Scientist: Our target is a Bacillaceae protein containing an alpha-isopropylmalate synthase regulatory domain. The site spans a helix and neighbouring strands, and the binder is a nanobody, numbered sequentially rather than by an antibody scheme.

The target sequence is: MKYYSDNFYELIDLQVISNPIFPSASVKIKKGNQIFMSSTFGSGPIDALYSSIKEIIDLDIKLLEYKIRSVSRGKEALGKVKLQVDYKGEKYIAKTTDTDVIKSSALAYINVVNSNVVGNLLPV

The starting binder is: EVQLQESGGGLVQAGGSLRLSCAASGRTFSINQYGWFRQAPGKEREFVAEIYVGIPSTYYADSVKGRFTISRDNAKNTVYLQMNSLKPEDTAVYYCAAESSYDEDYAYWGQGTQVTVSS

Backbone model:
Amino acid sequence: MKYYSDNFYELIDLQVISNPIFPSASVKIKKGNQIFMSSTFGSGPIDALYSSIKEIIDLDIKLLEYKIRSVSRGKEALGKVKLQVDYKGEKYIAKTTDTDVIKSSALAYINVVNSNVVGNLLPV
Amino acid sequence: EVQLQESGGGLVQAGGSLRLSCAASGRTFSINQYGWFRQAPGKEREFVAEIYVGIPSTYYADSVKGRFTISRDNAKNTVYLQMNSLKPEDTAVYYCAAESSYDEDYAYWGQGTQVTVSS
């Protein structure tokens, strides 16, 4: 069927409100047969987004670095997100590229969780 | 470390198809994305496509969207590039690349496979 494990998290949907007074985020994430939803406020829209994801993905992951780099290619501007995390003393970097920087930021987090944290625990 | 070996290149007429393969071996558990790049004679290496390990996302250069498809078989540690509707301007050496979670950018590269599209 698929090469993804039932232990992988799947981003189903998100909403981020970048209102200067009340930045907030909501996420919908699937793991196996279960759907989880979370909503939080943050000091900014990306902080709110990652806080919402962390409420669902209960792993001791510490965010070390978050960077966005705009890349222009012809007519299209792209947001490349670089994420560096610490998990149990090991550092992991993941990158994503999307025209939607908010979605790219969420997917970078999911990518590092699935490929480096959950994926390293899967049986061979 | 990680070793990448491309195969499937060759000579094909315009409008034809080719499928490139990239077999990954070694410490592949740390890889979280793969990409294809190409370099025509006298030009800089350019991005073609990328695929992520931990999410079902792919991204393509505008020049190949709708014609090329990147895919992955995790069980075989193999990445594919299906190239359809080939044009003479697709002629290049195609490189498979991988980025580990420890690297700032693509750190592992294959030797490349030549694709030649004739008119």

Colleague: All structures and binding outcomes here are computed, not measured. Each mutant makes swaps in the incumbent, the best binder so far.

Scientist: Binder Ser57, in CDR2, grazes target Leu107. Does S57P strengthen the binder's hold?

Colleague: No, predicted binding gets far weaker, with no reliable pose. Proline may restrict the backbone in a way this loop cannot accommodate.

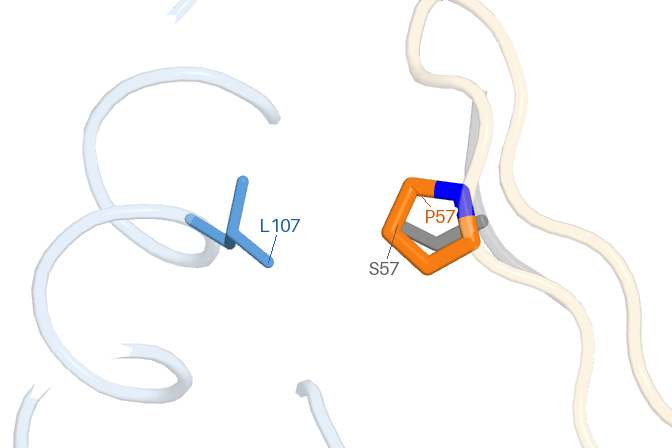
S57P near target Leu107, with the old side chain gray, the new one orange and target residues blue. Each close-up shows one of several predicted models, with close polar atoms joined by dashes; a bond that most other predictions lack is treated as absent in the text.

Scientist: In CDR2, Gly54's backbone hydrogen-bonds to target Asn111 and Asn114. Binder Ile55 rests against target Leu107, Ile110 and Asn111, its backbone bonding to Tyr4. Is G54Y with I55S favourable or unfavourable?

Colleague: Strongly unfavourable in the prediction, and no convincing complex forms. Serine may leave the helix's hydrophobic patch uncovered, though either swap could be responsible.

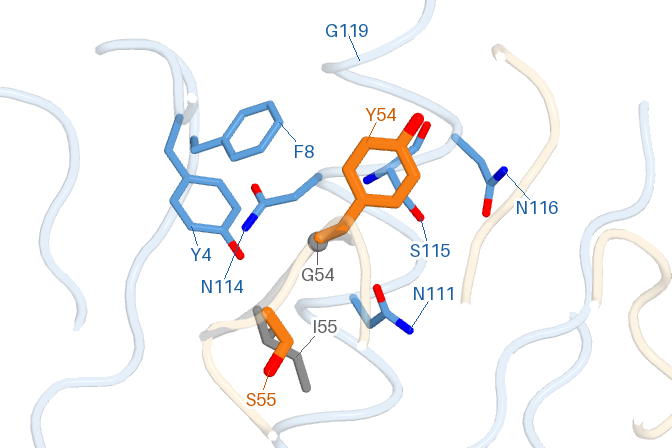
G54Y and I55S near target Phe8, Asn111 and Asn114.

Scientist: Binder Pro56 brushes target Tyr4, and Asp103 in CDR3 brushes target Ile93. Would you keep or drop P56K with D103S?

Colleague: Drop it; modelled binding suffers badly, and placement becomes uncertain. Such faint contacts don't explain the loss.

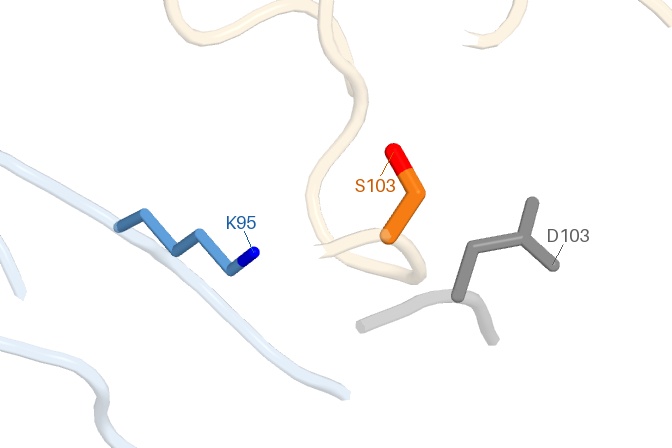
D103S beside target Lys95.

Scientist: Binder Ser101 lies against target Tyr92, pairs backbones with Ile93 and hydrogen-bonds to Asn116. How would S101G fare alongside G54R, at the glycine bonding to the helix?

Colleague: Likely far worse than the incumbent, with no dependable pose. Glycine might loosen CDR3, or arginine might crowd the helix.

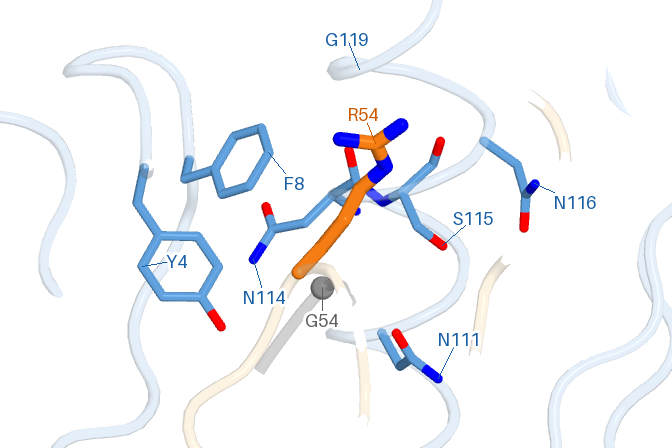
G54R near target Phe8, Asn111 and Asn114.

Scientist: Gly54 offers target Asn111 and Asn114 only its backbone. Does G54F alone strengthen the hold?

Colleague: Yes, predicted binding strengthens, making this the incumbent. Phe54 packs against target Phe8, Asn114, Ser115 and Leu122, keeping the backbone bond to Asn114. The ring probably covers surface that glycine leaves bare. The pose also shifts: binder Glu99 gains a salt bridge to target Lys80, while binder Asn32 and Ser101 lose their bonds to target Ile93.

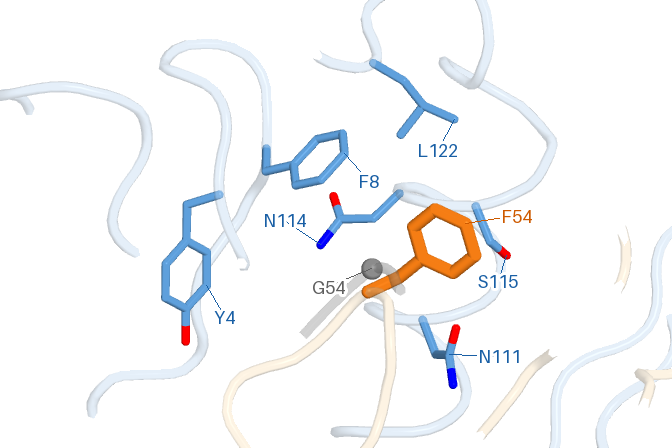
G54F among target Phe8, Asn114, Ser115 and Leu122.

Scientist: In CDR3, Ser100's backbone hydrogen-bonds to target Lys95. Is S100T favourable or unfavourable?

Colleague: Neither; it looks neutral in the prediction, so the incumbent stays. The backbone bond persists. New packing against target Leu121 and Val124 may offset a lost salt bridge between binder Lys65 and target Glu76.

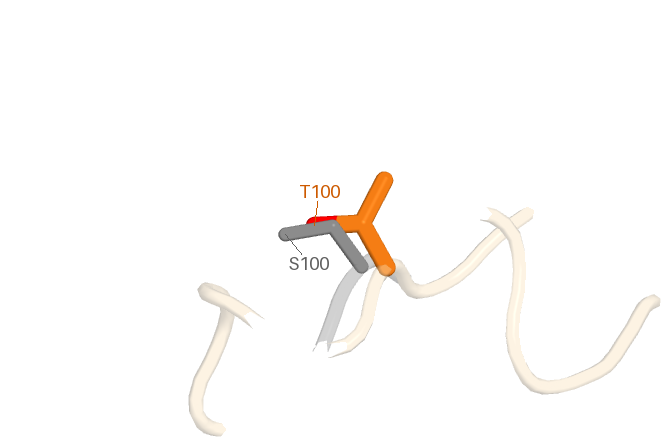
S100T, with no target residue close enough to draw.

Scientist: Binder Phe54 covers the patch around target Phe8, while binder Ile55 now meets target Thr96, Leu107, Ile110 and Asn111. Would you keep F54G with I55F?

Colleague: Drop it; computed binding suffers greatly, with no credible pose. This amounts to the starting binder plus I55F, suggesting that a ring fits poorly where branched isoleucine meets the helix.

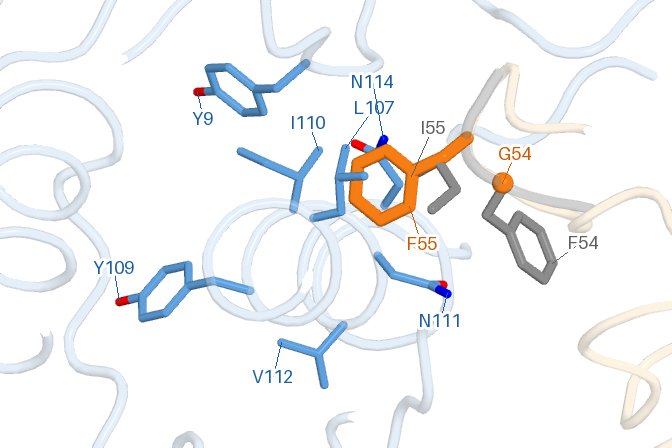
I55F and F54G near target Leu107, Ile110 and Asn111.

Scientist: Phe29 in CDR1 has no lasting target contact, and binder Pro56 now leans on target Tyr4 and Glu10. How would F29S with P56R fare?

Colleague: Likely better, and both swaps enter the incumbent. Ser29 makes no steady contact either, while Arg56 packs against target Glu10 and forms a salt bridge with it. Binder Tyr59 trades target Thr97 for Arg73. The charge pair is a plausible reason, but neither swap is tested alone, and lysine at 56 fares badly alongside D103S.

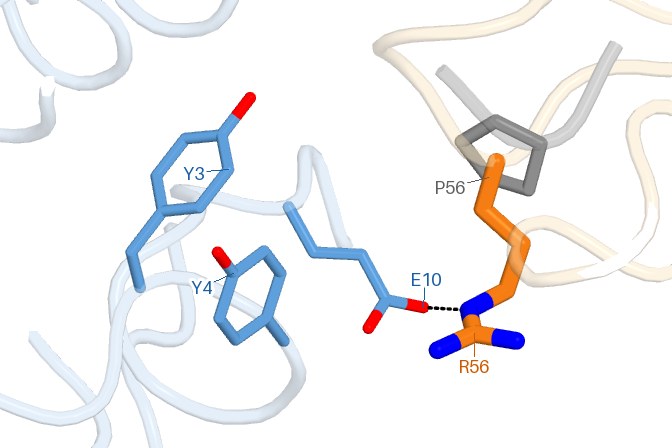
P56R near target Tyr3, Tyr4 and Glu10.

Scientist: Binder Arg56 pairs with target Glu10, and Asp105 in CDR3 skims target Arg69 and Lys80. Does R56Y with D105N tighten the hold?

Colleague: No, binding is expected to weaken sharply, and no trustworthy pose emerges. Each swap removes a charge near an opposite one on the target, so either could cost attraction.

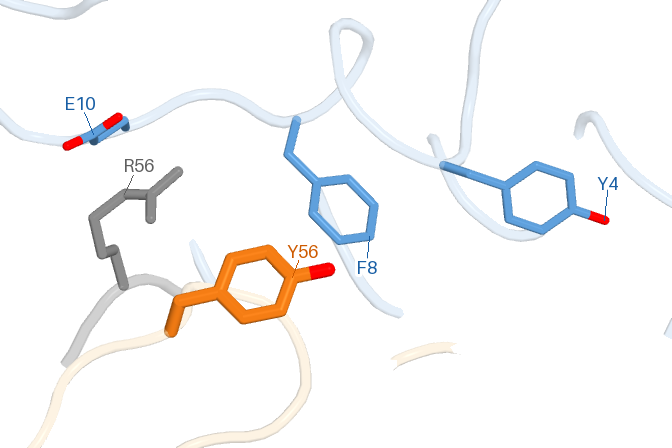
R56Y near target Tyr4, Phe8 and Glu10.

Scientist: Binder Ser100 still bonds to target Lys95 through its backbone. On this incumbent, is S100T favourable or unfavourable?

Colleague: Unfavourable, the prediction says. That bond survives, but binder Glu50 stops packing against target Arg73. The contacts don't clearly explain why an extra methyl group matters now.

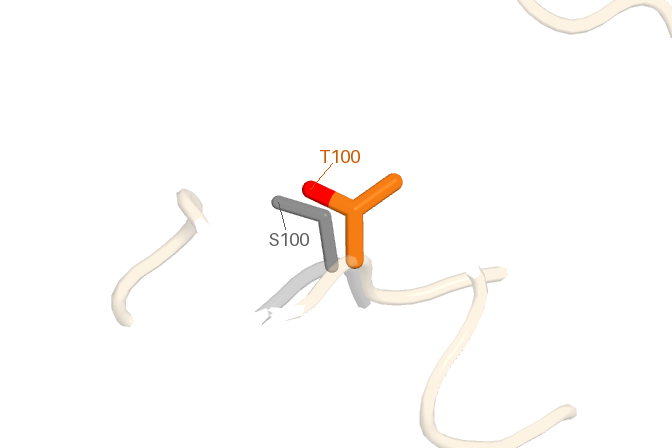
S100T, with no target residue within drawing distance.

Scientist: Gln33 in CDR1 just reaches target Arg73 and Lys95, and binder Phe54 sits against target Phe8, Asn114 and Ser115. Would you keep Q33Y with F54W?

Colleague: Drop it; predicted binding suffers heavily. Trp54 keeps those partners, and Tyr33 hydrogen-bonds to target Lys80 and lies against Lys95. Other bonds appear, but binder Asn32 loses its bond to target Lys95, and binder Glu50 and Arg56 lose packing. The larger side chains may displace useful neighbours despite adding contacts.

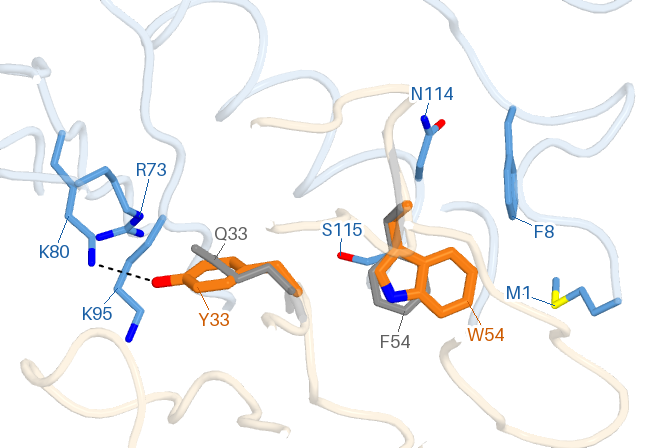
F54W and Q33Y with target Phe8, Lys80, Lys95 and Asn114.

Scientist: Binder Tyr59 rests on target Arg73, Leu78 and Thr99. How would Y59A fare with F54L, which replaces the ring against target Phe8?

Colleague: Likely far worse than the incumbent, without a settled pose. Removing aromatic surface probably thins the packing, though the two effects can't be separated.

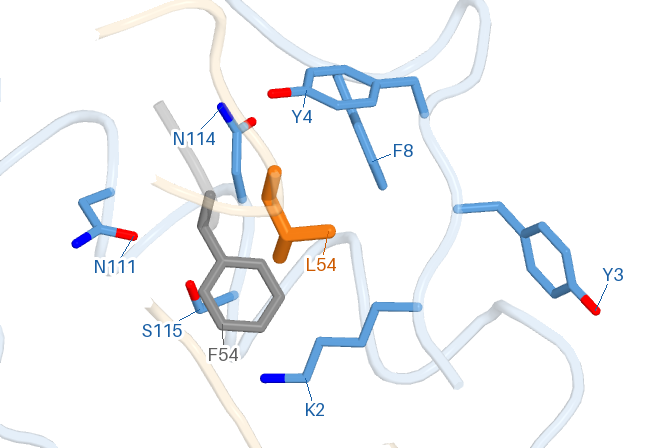
F54L near target Phe8, Asn114 and Ser115.

Scientist: Does F54A alone, trimming the side chain that meets target Phe8, Asn114 and Ser115, strengthen the hold?

Colleague: No, modelled binding gets much weaker, and the binder cannot be placed reliably. That supports a role for the ring, although the starting binder finds a pose with glycine, so lost packing may not explain everything.

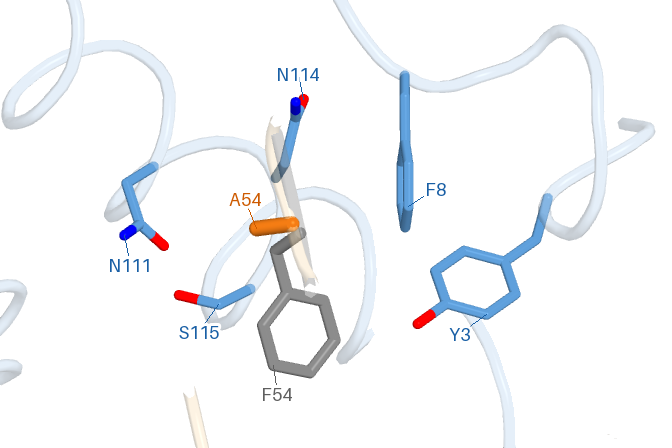
F54A near target Phe8, Asn114 and Ser115.

Scientist: Binder Tyr52 lies against target Thr96 and hydrogen-bonds to Thr97, while binder Ser57 grazes target Leu107. Is Y52W with S57E favourable or unfavourable?

Colleague: Very unfavourable as computed, with no clear pose. Tryptophan lacks tyrosine's hydroxyl, and glutamate brings charge beside a hydrophobic residue; either might hurt.

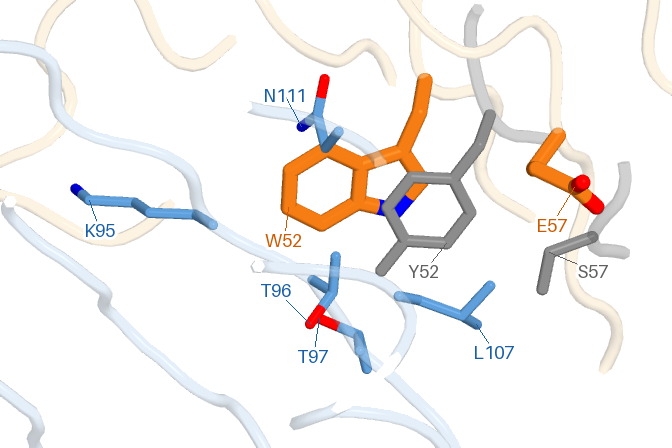
Y52W and S57E near target Thr96, Thr97 and Leu107.

Scientist: Glu104 in CDR3 forms salt bridges with target Arg69 and Lys82, and its backbone bonds to Arg69 and Lys80. Would you keep E104R?

Colleague: Drop it; expected binding suffers severely, and no convincing complex remains. Reversing the charge probably turns attraction to this basic patch into repulsion.

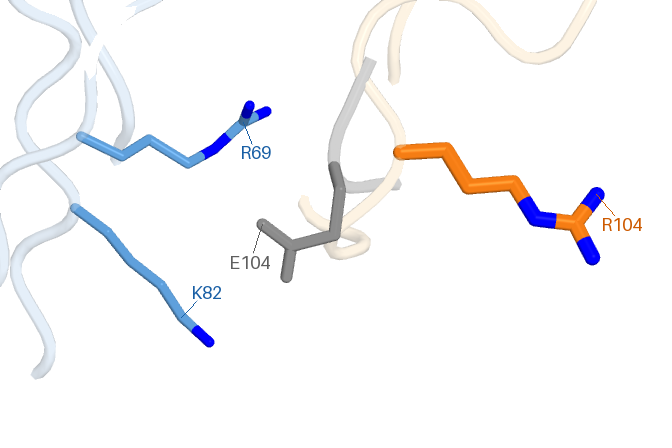
E104R beside target Arg69 and Lys82.

Scientist: Which design comes out best overall?

Colleague: The one carrying F29S, G54F and P56R. It is predicted to bind far better than the start, with moderate confidence in its interface.

Its sequence is: EVQLQESGGGLVQAGGSLRLSCAASGRTSSINQYGWFRQAPGKEREFVAEIYVFIRSTYYADSVKGRFTISRDNAKNTVYLQMNSLKPEDTAVYYCAAESSYDEDYAYWGQGTQVTVSS

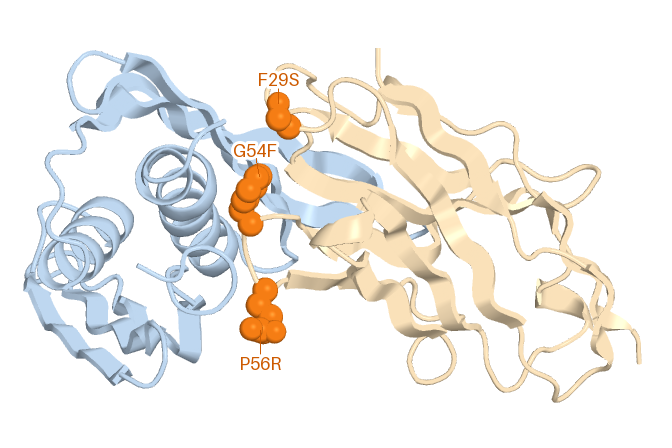
The final complex, with the target pale blue, the binder pale orange and side chains changed from the start as orange spheres.

Scientist: So what does this target want from a binder?

Colleague: The predictions favour close-fitting hydrophobic side chains in CDR2: phenylalanine at 54 against target Phe8, Asn114 and Ser115, and isoleucine at 55 against target Leu107 and Ile110. Binder Tyr52 and Tyr59 add aromatic packing along the strands, and the CDR3 backbone hydrogen-bonds to target Lys95.

They also favour complementary charges. Binder Glu50, Glu99 and Glu104 meet the target's arginines and lysines, with the clearest evidence for Glu104, while binder Arg56 pairs with target Glu10. They argue against a positive charge at 104, proline at 57, phenylalanine at 55, alanine at 54, and assuming that extra bulk helps just because it adds contacts.